A protein surface that mixes exposed hydrophobic side chains with charged groups and open loop backbone poses a double problem: a binder has to cover the greasy parts without stranding polar groups that would otherwise bond to water. The site considered here, formed mostly by helices and loops, was such a surface. It belonged to ribonuclease P protein component 2 from Candidatus Nanohaloarchaea, and the binder was a 125-residue nanobody.

Target sequence: MKRKIPAERKSQRYIKFKIHSNTDHSLSDIVEEFWSAVHSYMGSKDASQAEPWLIANKFSRQNQEGVIRVNRDFEDDLRTSLILIDKVQGEDAFLSTQDVSGTLRKLD

Starting nanobody: QVQLQESGGGLVQAGGSLRLSCAASGHIFSINDIGWFRQAPGKEREFVGAIKWRDGSTSYADSVKDRFTISRDNAKNTVYLEMNNLKPEDTAVYYCAALLALDVDPRTKEYYSYWGQGTQVTVSS

Co-folded model of the target and the binder:
């Protein structure tokens, strides 16, 4: 089998995450670390196939929570990429992931 | 990881035209929008316009929308800001910026992760 992409639209996964740090970080702060971690773990080829995107309107600076969309086949690679984050803007931080959903909707 | 470089600034007479370029390099597949902003001395950086990287759709600040046009050249990974009928109040340092998240208002400068160094545009009477 040459390509594993199915004839129908690829399934998406929505992963809720929380930032644990001594500083309340902005979306732009975590976006930089997110893309850096994704590229470091997956490389550019796999990252482009994974299509990982932070969903800006689901980011809460007050709660330090957000949502990432990713193609289903790359969910585990994405989770591993996020585990590698240990700083945001030079300050100690780590991310925890919780809910995973096949559709974007209000998460708990 | 994304580097942006503006060029094309300079001195121009009122009523004239200028085209600015924003060359993107690095991890450009992560770009959702390229925005143009400007900052006059002593003022806050203000939105000028933006283009979506993938589909080329554009939006503009009201003060420029009949005079400025944003386009891109995908082969060169370059976005252009075509400025026509320039006025002295258009004098500013112009910056391009990259927005790397989905579902965000491109007018909001705080959502942009990478910024160029800026290029000076001076419009004389």
């Amino acid at each position: 089998m040459k390509r594993k992409i199915p004839a129908e639209r690829k399934s998406q996964r929505y992963i809720k995450f929380k930032i644990h740090s001594n500083t309340d970080h902005s979306l732009s702060d975590i976006v930089e670390e997110f893309w850096s971690a994704v590229h470091s773990y997956m490389g550019s080829k796999d990252a482009s196939q994974a299509e990982p995107w932070l969903i800006a309107n689901k980011f809460s600076r007050q709660n330090q929570e957000g949502v990432i969309r990713v193609n289903r086949d790359f969910e585990d690679d994405l989770r591993t990429s996020l585990i590698l984050i240990d700083k945001v803007q030079g300050e100690d931080a780590f991310l925890s992931t919780q809910d995973v959903s096949g559709t974007l909707r209000k998460l708990d | 990881q994304v580097q942006l470089q503006e060029s094309g600034g300079g001195l121009v007479q009122a009523g004239g035209s200028l085209r600015l370029s924003c060359a993107a390099s690095g991890h450009i597949f992560s770009i959702n929008d390229i925005g143009w902003f400007r900052q006059a001395p002593g003022k806050e950086r203000e939105f000028v316009g933006a283009i979506k990287w993938r589909d080329g759709s554009t939006s503009y600040a009201d003060s420029v929308k009949d005079r400025f046009t944003i386009s891109r050249d995908n082969a060169k990974n370059t976005v252009y800001l075509e400025m026509n009928n320039l006025k002295p109040e258009d004098t500013a340092v112009y910056y391009c910026a990259a927005l790397l998240a989905l579902d965000v208002d491109p007018r909001t400068k705080e959502y942009y992760s990478y910024w160029g160094q800026g290029t000076q545009v001076t419009v004389s009477s």

All structures and effects described here came from computation, not from experiment. Residues were numbered sequentially along each chain, without an antibody numbering scheme. Each variant was made from, and compared with, the best design up to that point, called the current lead.

## Variant 1: F29→T and L102→H

With F29→T in CDR1 and L102→H in CDR3, the nanobody was predicted to bind more loosely than the starting design. Neither molecule could be placed reliably on the target, so there were no trustworthy contacts to explain the difference. The starting design remained the current lead.

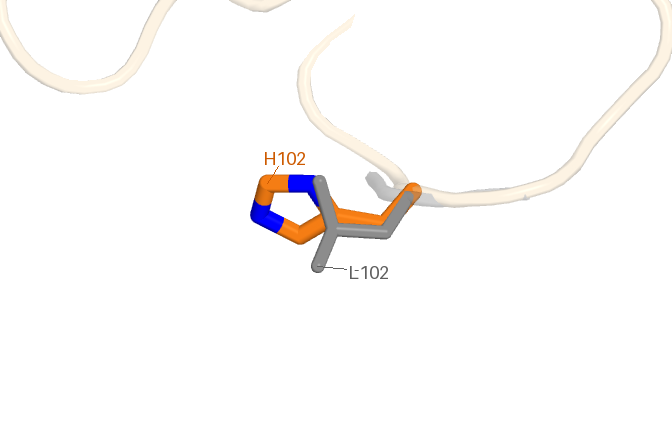
Close-up of L102→H with the old binder laid onto the new pose, the old side chain gray and the new one orange; target residues, blue in the close-ups, were too distant to be drawn here. These views use one predicted model apiece and draw its polar contacts as dashes; the discussion ignores those that don't recur across predictions.

## Variant 2: L102→F

For L102→F alone, binding was expected to be weaker than the current lead's. The change put a larger, flat aromatic ring into CDR3, but the binding geometry stayed uncertain and offered no explanation. The leucine was kept.

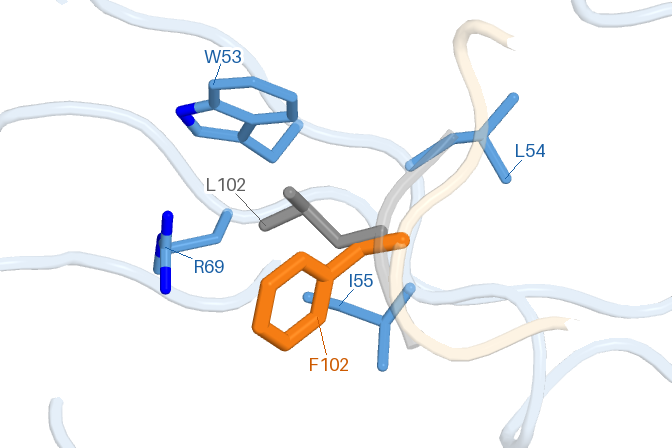
Close-up of L102→F with target residues W53, L54, I55 and R69.

## Variant 3: A101→V

The A101→V variant gained a great deal of predicted affinity. Where the alanine version had no dependable placement, the nanobody now adopted a defined one, with V101 of CDR3 resting against target A56. Valine adds hydrophobic surface, and its branch at the beta carbon favors an extended backbone, so it may have both filled space and shaped the loop. This variant became the current lead.

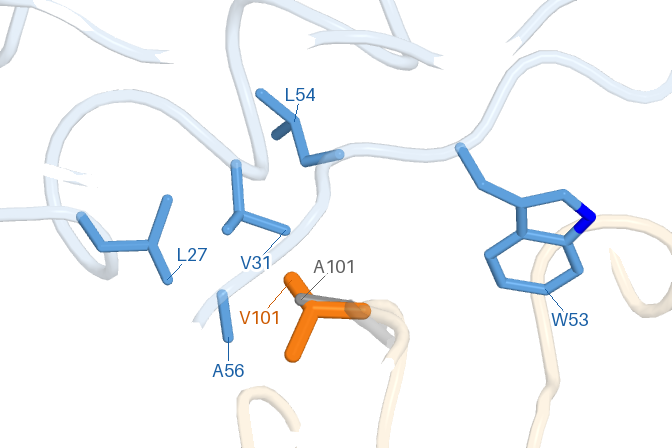
Close-up of A101→V with target residues L27, V31, W53, L54 and A56.

## Variant 4: R54→N and S113→P

With R54→N in CDR2 and S113→P in CDR3, modelled binding was far looser than the current lead's. Binder R54 had formed a salt bridge with target E51, whereas the short, neutral asparagine found no lasting partner. Binder S113 had only grazed target V31, and proline packed against it.

Elsewhere, binder V101 gained contact with target L54 and binder Y114 with target E32, while binder Q1 lost its hydrogen bond to E32. The missing charge pair or proline's constraint on the backbone could have outweighed the new packing, but this variant could not separate them. Both changes were dropped.

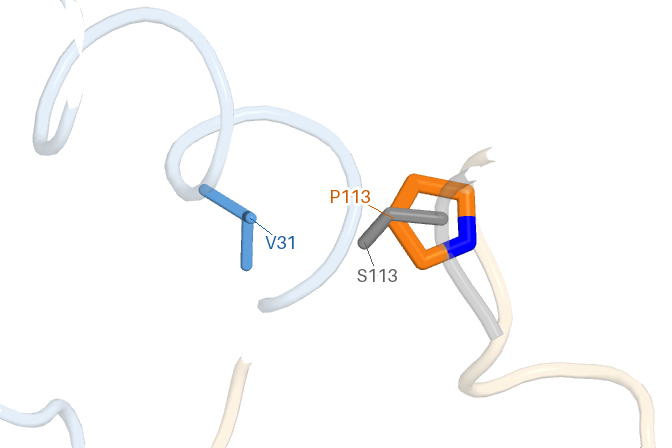
Close-up of S113→P with target residue V31.

## Variant 5: I31→L

For I31→L in CDR1, binding was expected to be far weaker than the current lead's. The isoleucine had only brushed target W53, yet with leucine the complex no longer had a reliable arrangement. Because these side chains differ only in where they branch, I31 may have mattered more for supporting its own loop than for touching the target. It was retained.

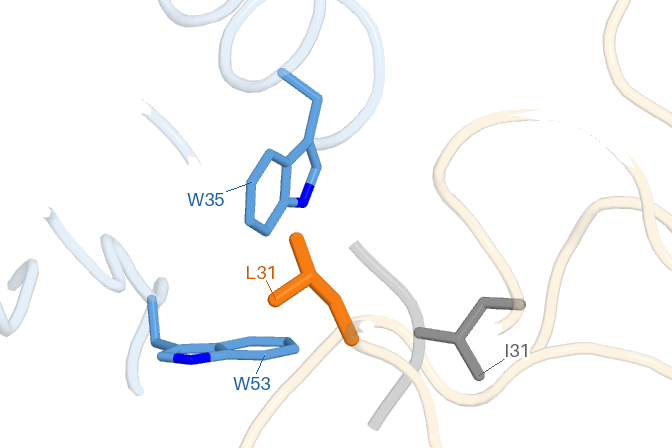
Close-up of I31→L, laid onto the earlier design's pose, with target residues W35 and W53.

## Variant 6: N32→D and V104→I

The variant carrying N32→D in CDR1 and V104→I in CDR3 was predicted to lose affinity. Binder position 32 still lay against target W53 and position 104 against target A56, and binder V101 added contact with target L54. The contacts therefore did not explain the loss. One possibility was the cost of stripping water from a charged aspartate beside a tryptophan ring, although neither change was tested alone. The current lead stood.

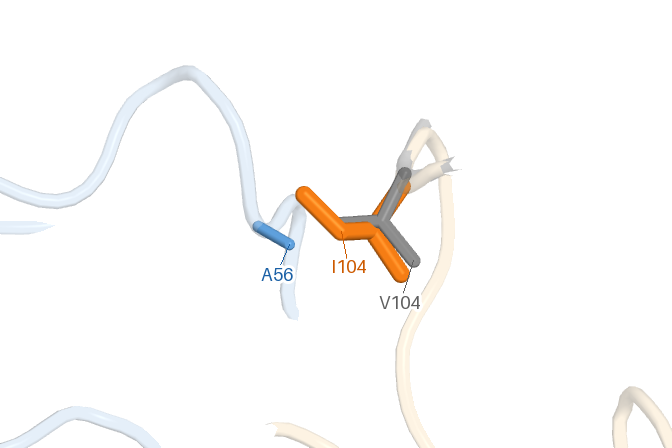
Close-up of V104→I with target residue A56.

## Variant 7: V101→L

With V101→L, the nanobody was computed to bind more loosely than the current lead. Valine had sat against target A56, while leucine reached target L27, V31 and L54 instead, and the hydrogen bond from binder Q1 to target E32 disappeared. A longer reach did not mean a better fit, perhaps because compact, beta-branched valine suited this stretch of backbone better. V101 stayed.

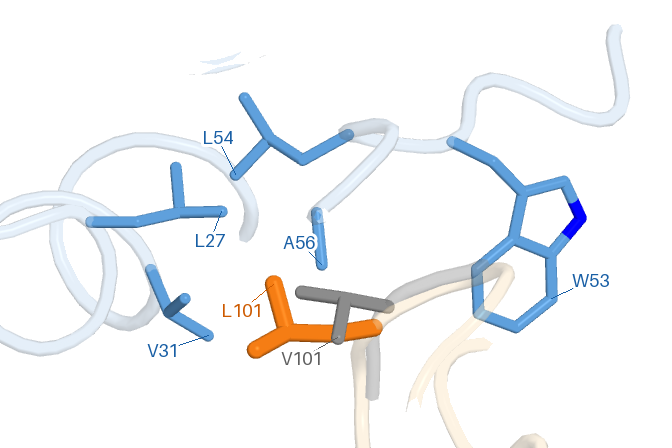
Close-up of V101→L with target residues L27, V31, W53, L54 and A56.

## Variant 8: R54→H and L102→V

For R54→H with L102→V, binding was expected to be on par with the current lead's. Histidine gave up the salt bridge to target E51 without a stable replacement, and binder Q1 again lost its bond to target E32. At position 102, valine did what leucine had done, packing against target W53 and I55 while its backbone hydrogen-bonded to the backbone of target L54 and A56.

Unless valine compensated for them, the lost interactions seemed dispensable, which cast suspicion on the proline in variant 4. Neither change was carried forward.

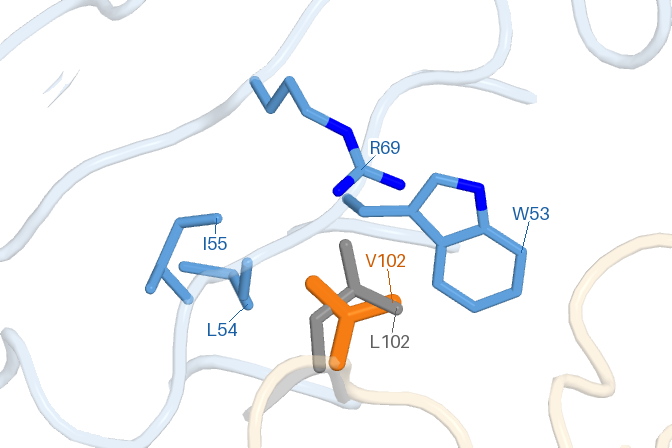
Close-up of L102→V with target residues W53, L54, I55 and R69.

## Variant 9: S113→A

The S113→A variant suffered a large loss of predicted affinity. Serine and alanine both made only glancing contact with target V31, so the interface gave no clear reason. The change removed just a hydroxyl group, which might have helped to hold CDR3 in shape through hydrogen bonding within the nanobody. Serine was kept.

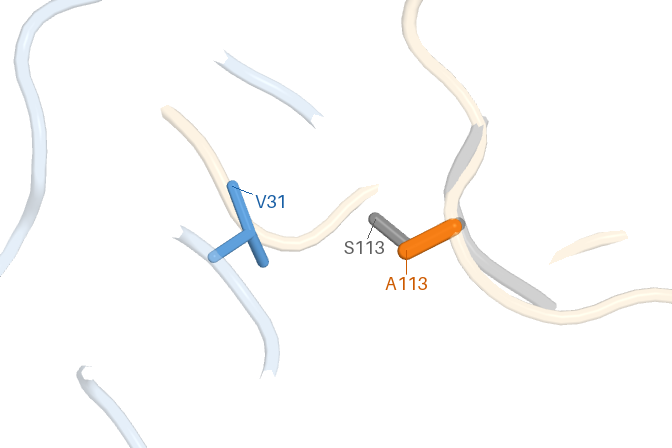
Close-up of S113→A with target residue V31.

## Variant 10: L100→F

With L100→F in CDR3, modelled binding was far looser than the current lead's. Both side chains packed against target V31 and W35, but with phenylalanine the binder backbone lost its hydrogen bond to W35. The rigid, bulkier ring plausibly pushed the backbone out of bonding position, and a new contact between binder V101 and target L27 did not make up for it. L100 remained.

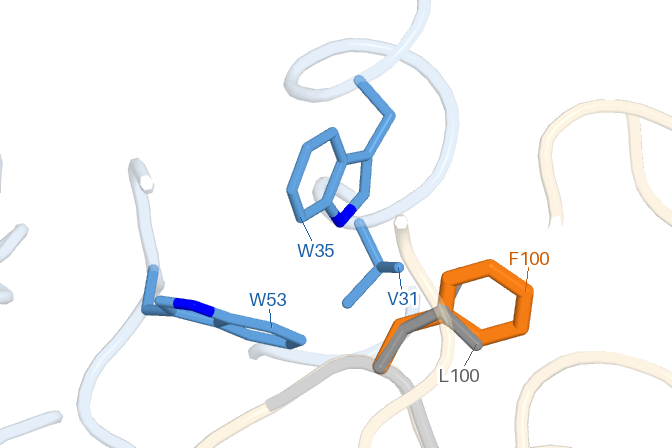
Close-up of L100→F with target residues V31, W35 and W53.

## Variant 11: L102→I

For L102→I, binding was expected to be stronger than the current lead's. Isoleucine preserved the packing against target W53 and I55 and the backbone hydrogen bonds with target L54 and A56, and it also reached target R69. Beta branching suits such strand-like pairing, but valine had brought no net gain alongside R54→H, so the benefit may have required branching and length together. This variant, carrying V101 and I102, became the current lead.

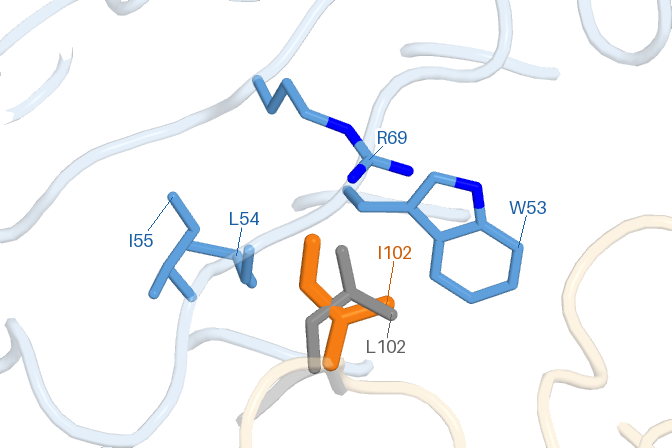
Close-up of L102→I with target residues W53, L54, I55 and R69.

## Variant 12: I102→P

The I102→P variant was predicted to lose much affinity. Isoleucine had engaged the target through both side chain and backbone, whereas the proline version could not be positioned with confidence. Proline has no amide hydrogen to donate and restricts backbone rotation, so it probably disrupted the pairing with target L54 and A56. I102 stayed.

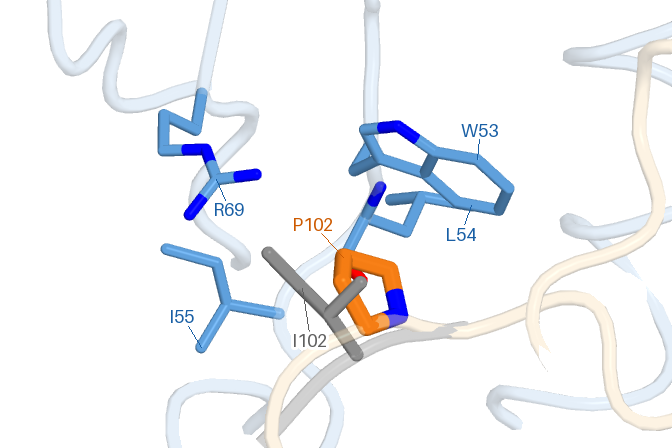
Close-up of I102→P, laid onto the earlier design's pose, with target residues W53, L54, I55 and R69.

## Variant 13: S113→G

With S113→G, the nanobody was computed to bind more loosely than the current lead. Serine's faint contact with target V31 vanished, but alanine had kept that contact and still fared badly. A structural role for the hydroxyl would fit both results, as well as the proline variant. The change was discarded.

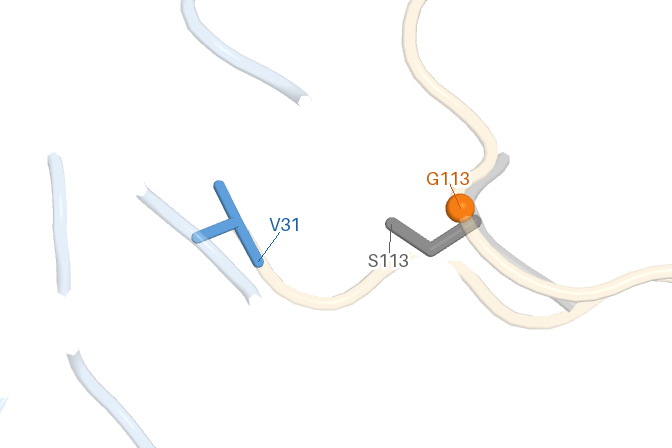
Close-up of S113→G with target residue V31.

## Variant 14: D103→R and Y114→F

For D103→R with Y114→F, both in CDR3, binding was expected to be far weaker than the current lead's. Binder D103 had lain against target I55 and made a backbone hydrogen bond to target N57, while binder Y114 had skimmed target E32. Afterwards no reliable pose remained. Reversing a charge near target R69 could have caused repulsion, but removing the tyrosine hydroxyl could also have contributed. Neither change was kept.

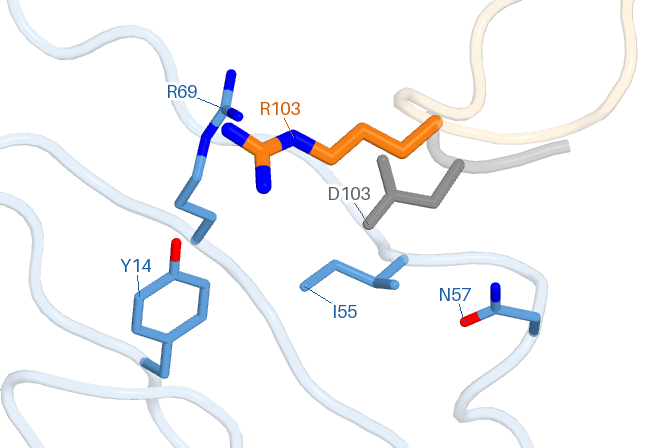
Close-up of D103→R, laid onto the earlier design's pose, with target residues Y14, I55, N57 and R69.

## Variant 15: F29→Y and V104→I

The variant combining F29→Y and V104→I gained predicted affinity. Binder F29 had packed against target W35, H39, S44 and A47. Tyrosine kept the contacts with W35, S44 and A47, added target S48, and hydrogen-bonded to H39. Binder I104 touched target A56, just as valine had.

A ring tipped with a hydroxyl suits a patch that mixes aromatic and polar groups, making tyrosine the likelier contributor, although no variant isolated it. Both changes passed into the current lead.

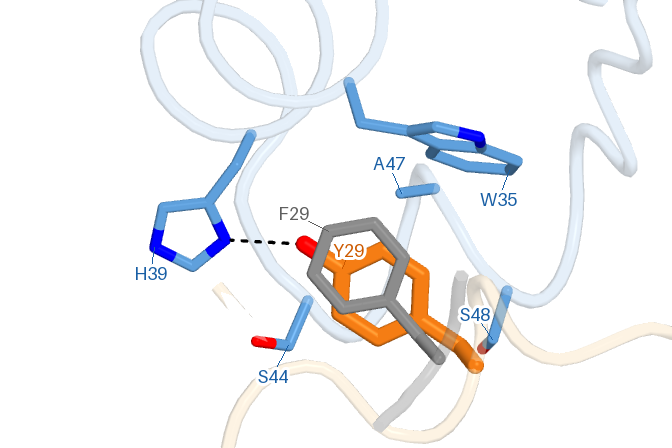
Close-up of F29→Y with target residues W35, H39, S44, A47 and S48.

## Variant 16: Y29→T

With Y29→T, modelled binding was looser than the current lead's. Threonine touched only target S48, giving up the packing against W35, S44 and A47 and the hydrogen bond to H39. A hydroxyl was apparently not enough without a ring to cover the patch and carry it within reach. Y29 was retained.

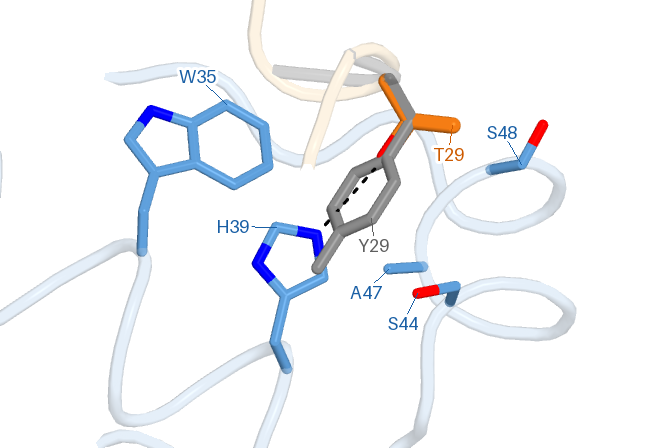
Close-up of Y29→T with target residues W35, H39, S44, A47 and S48.

## The resulting design and the target's preferences

The best design overall was variant 15, which carried F29→Y, A101→V, L102→I and V104→I. It had a confidently modelled interface and was predicted to bind far better than the starting nanobody.

Final sequence: QVQLQESGGGLVQAGGSLRLSCAASGHIYSINDIGWFRQAPGKEREFVGAIKWRDGSTSYADSVKDRFTISRDNAKNTVYLEMNNLKPEDTAVYYCAALLVIDIDPRTKEYYSYWGQGTQVTVSS

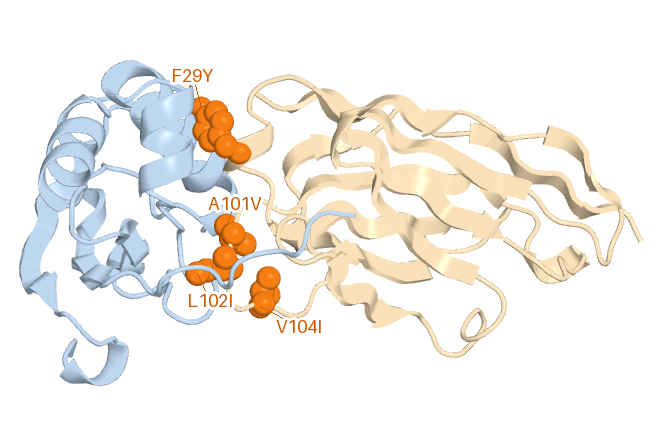
The whole final complex, with the target pale blue, the binder pale orange, and the side chains that differ from the start shown as orange spheres.

The predictions favored an interface built on binder positions 100 to 104 of CDR3, with medium-sized aliphatic side chains and a backbone free to hydrogen-bond. Leucine suited position 100, against target V31 and W35, and valine suited 101, which finally touched target L27, V31 and A56. Isoleucine suited 102, covering target W53 and I55 and pairing with the backbone of L54 and A56, though its contact with R69 did not persist. Binder D103 supplied a backbone bond to target N57, and either valine or isoleucine at 104 covered target A56.

In CDR1, the predictions favored an aromatic residue at 29, with tyrosine spanning target W35 to S48 and bonding to H39. Binder H27, S30 and N32 added contacts with target H39, W35 and W53 respectively, while Y111 and Y114 of CDR3 met target L27 and E32.

The predictions disfavored extra bulk at binder positions 100 and 101, proline at 102 and a small residue at 29. Less certainly, they argued against aromatic rings at 102, tried only before a pose emerged, and against aspartate at 32 or arginine at 103, each tried only with another change. They also favored leaving binder I31 and S113 alone, since these residues hardly touched the target yet were costly to replace.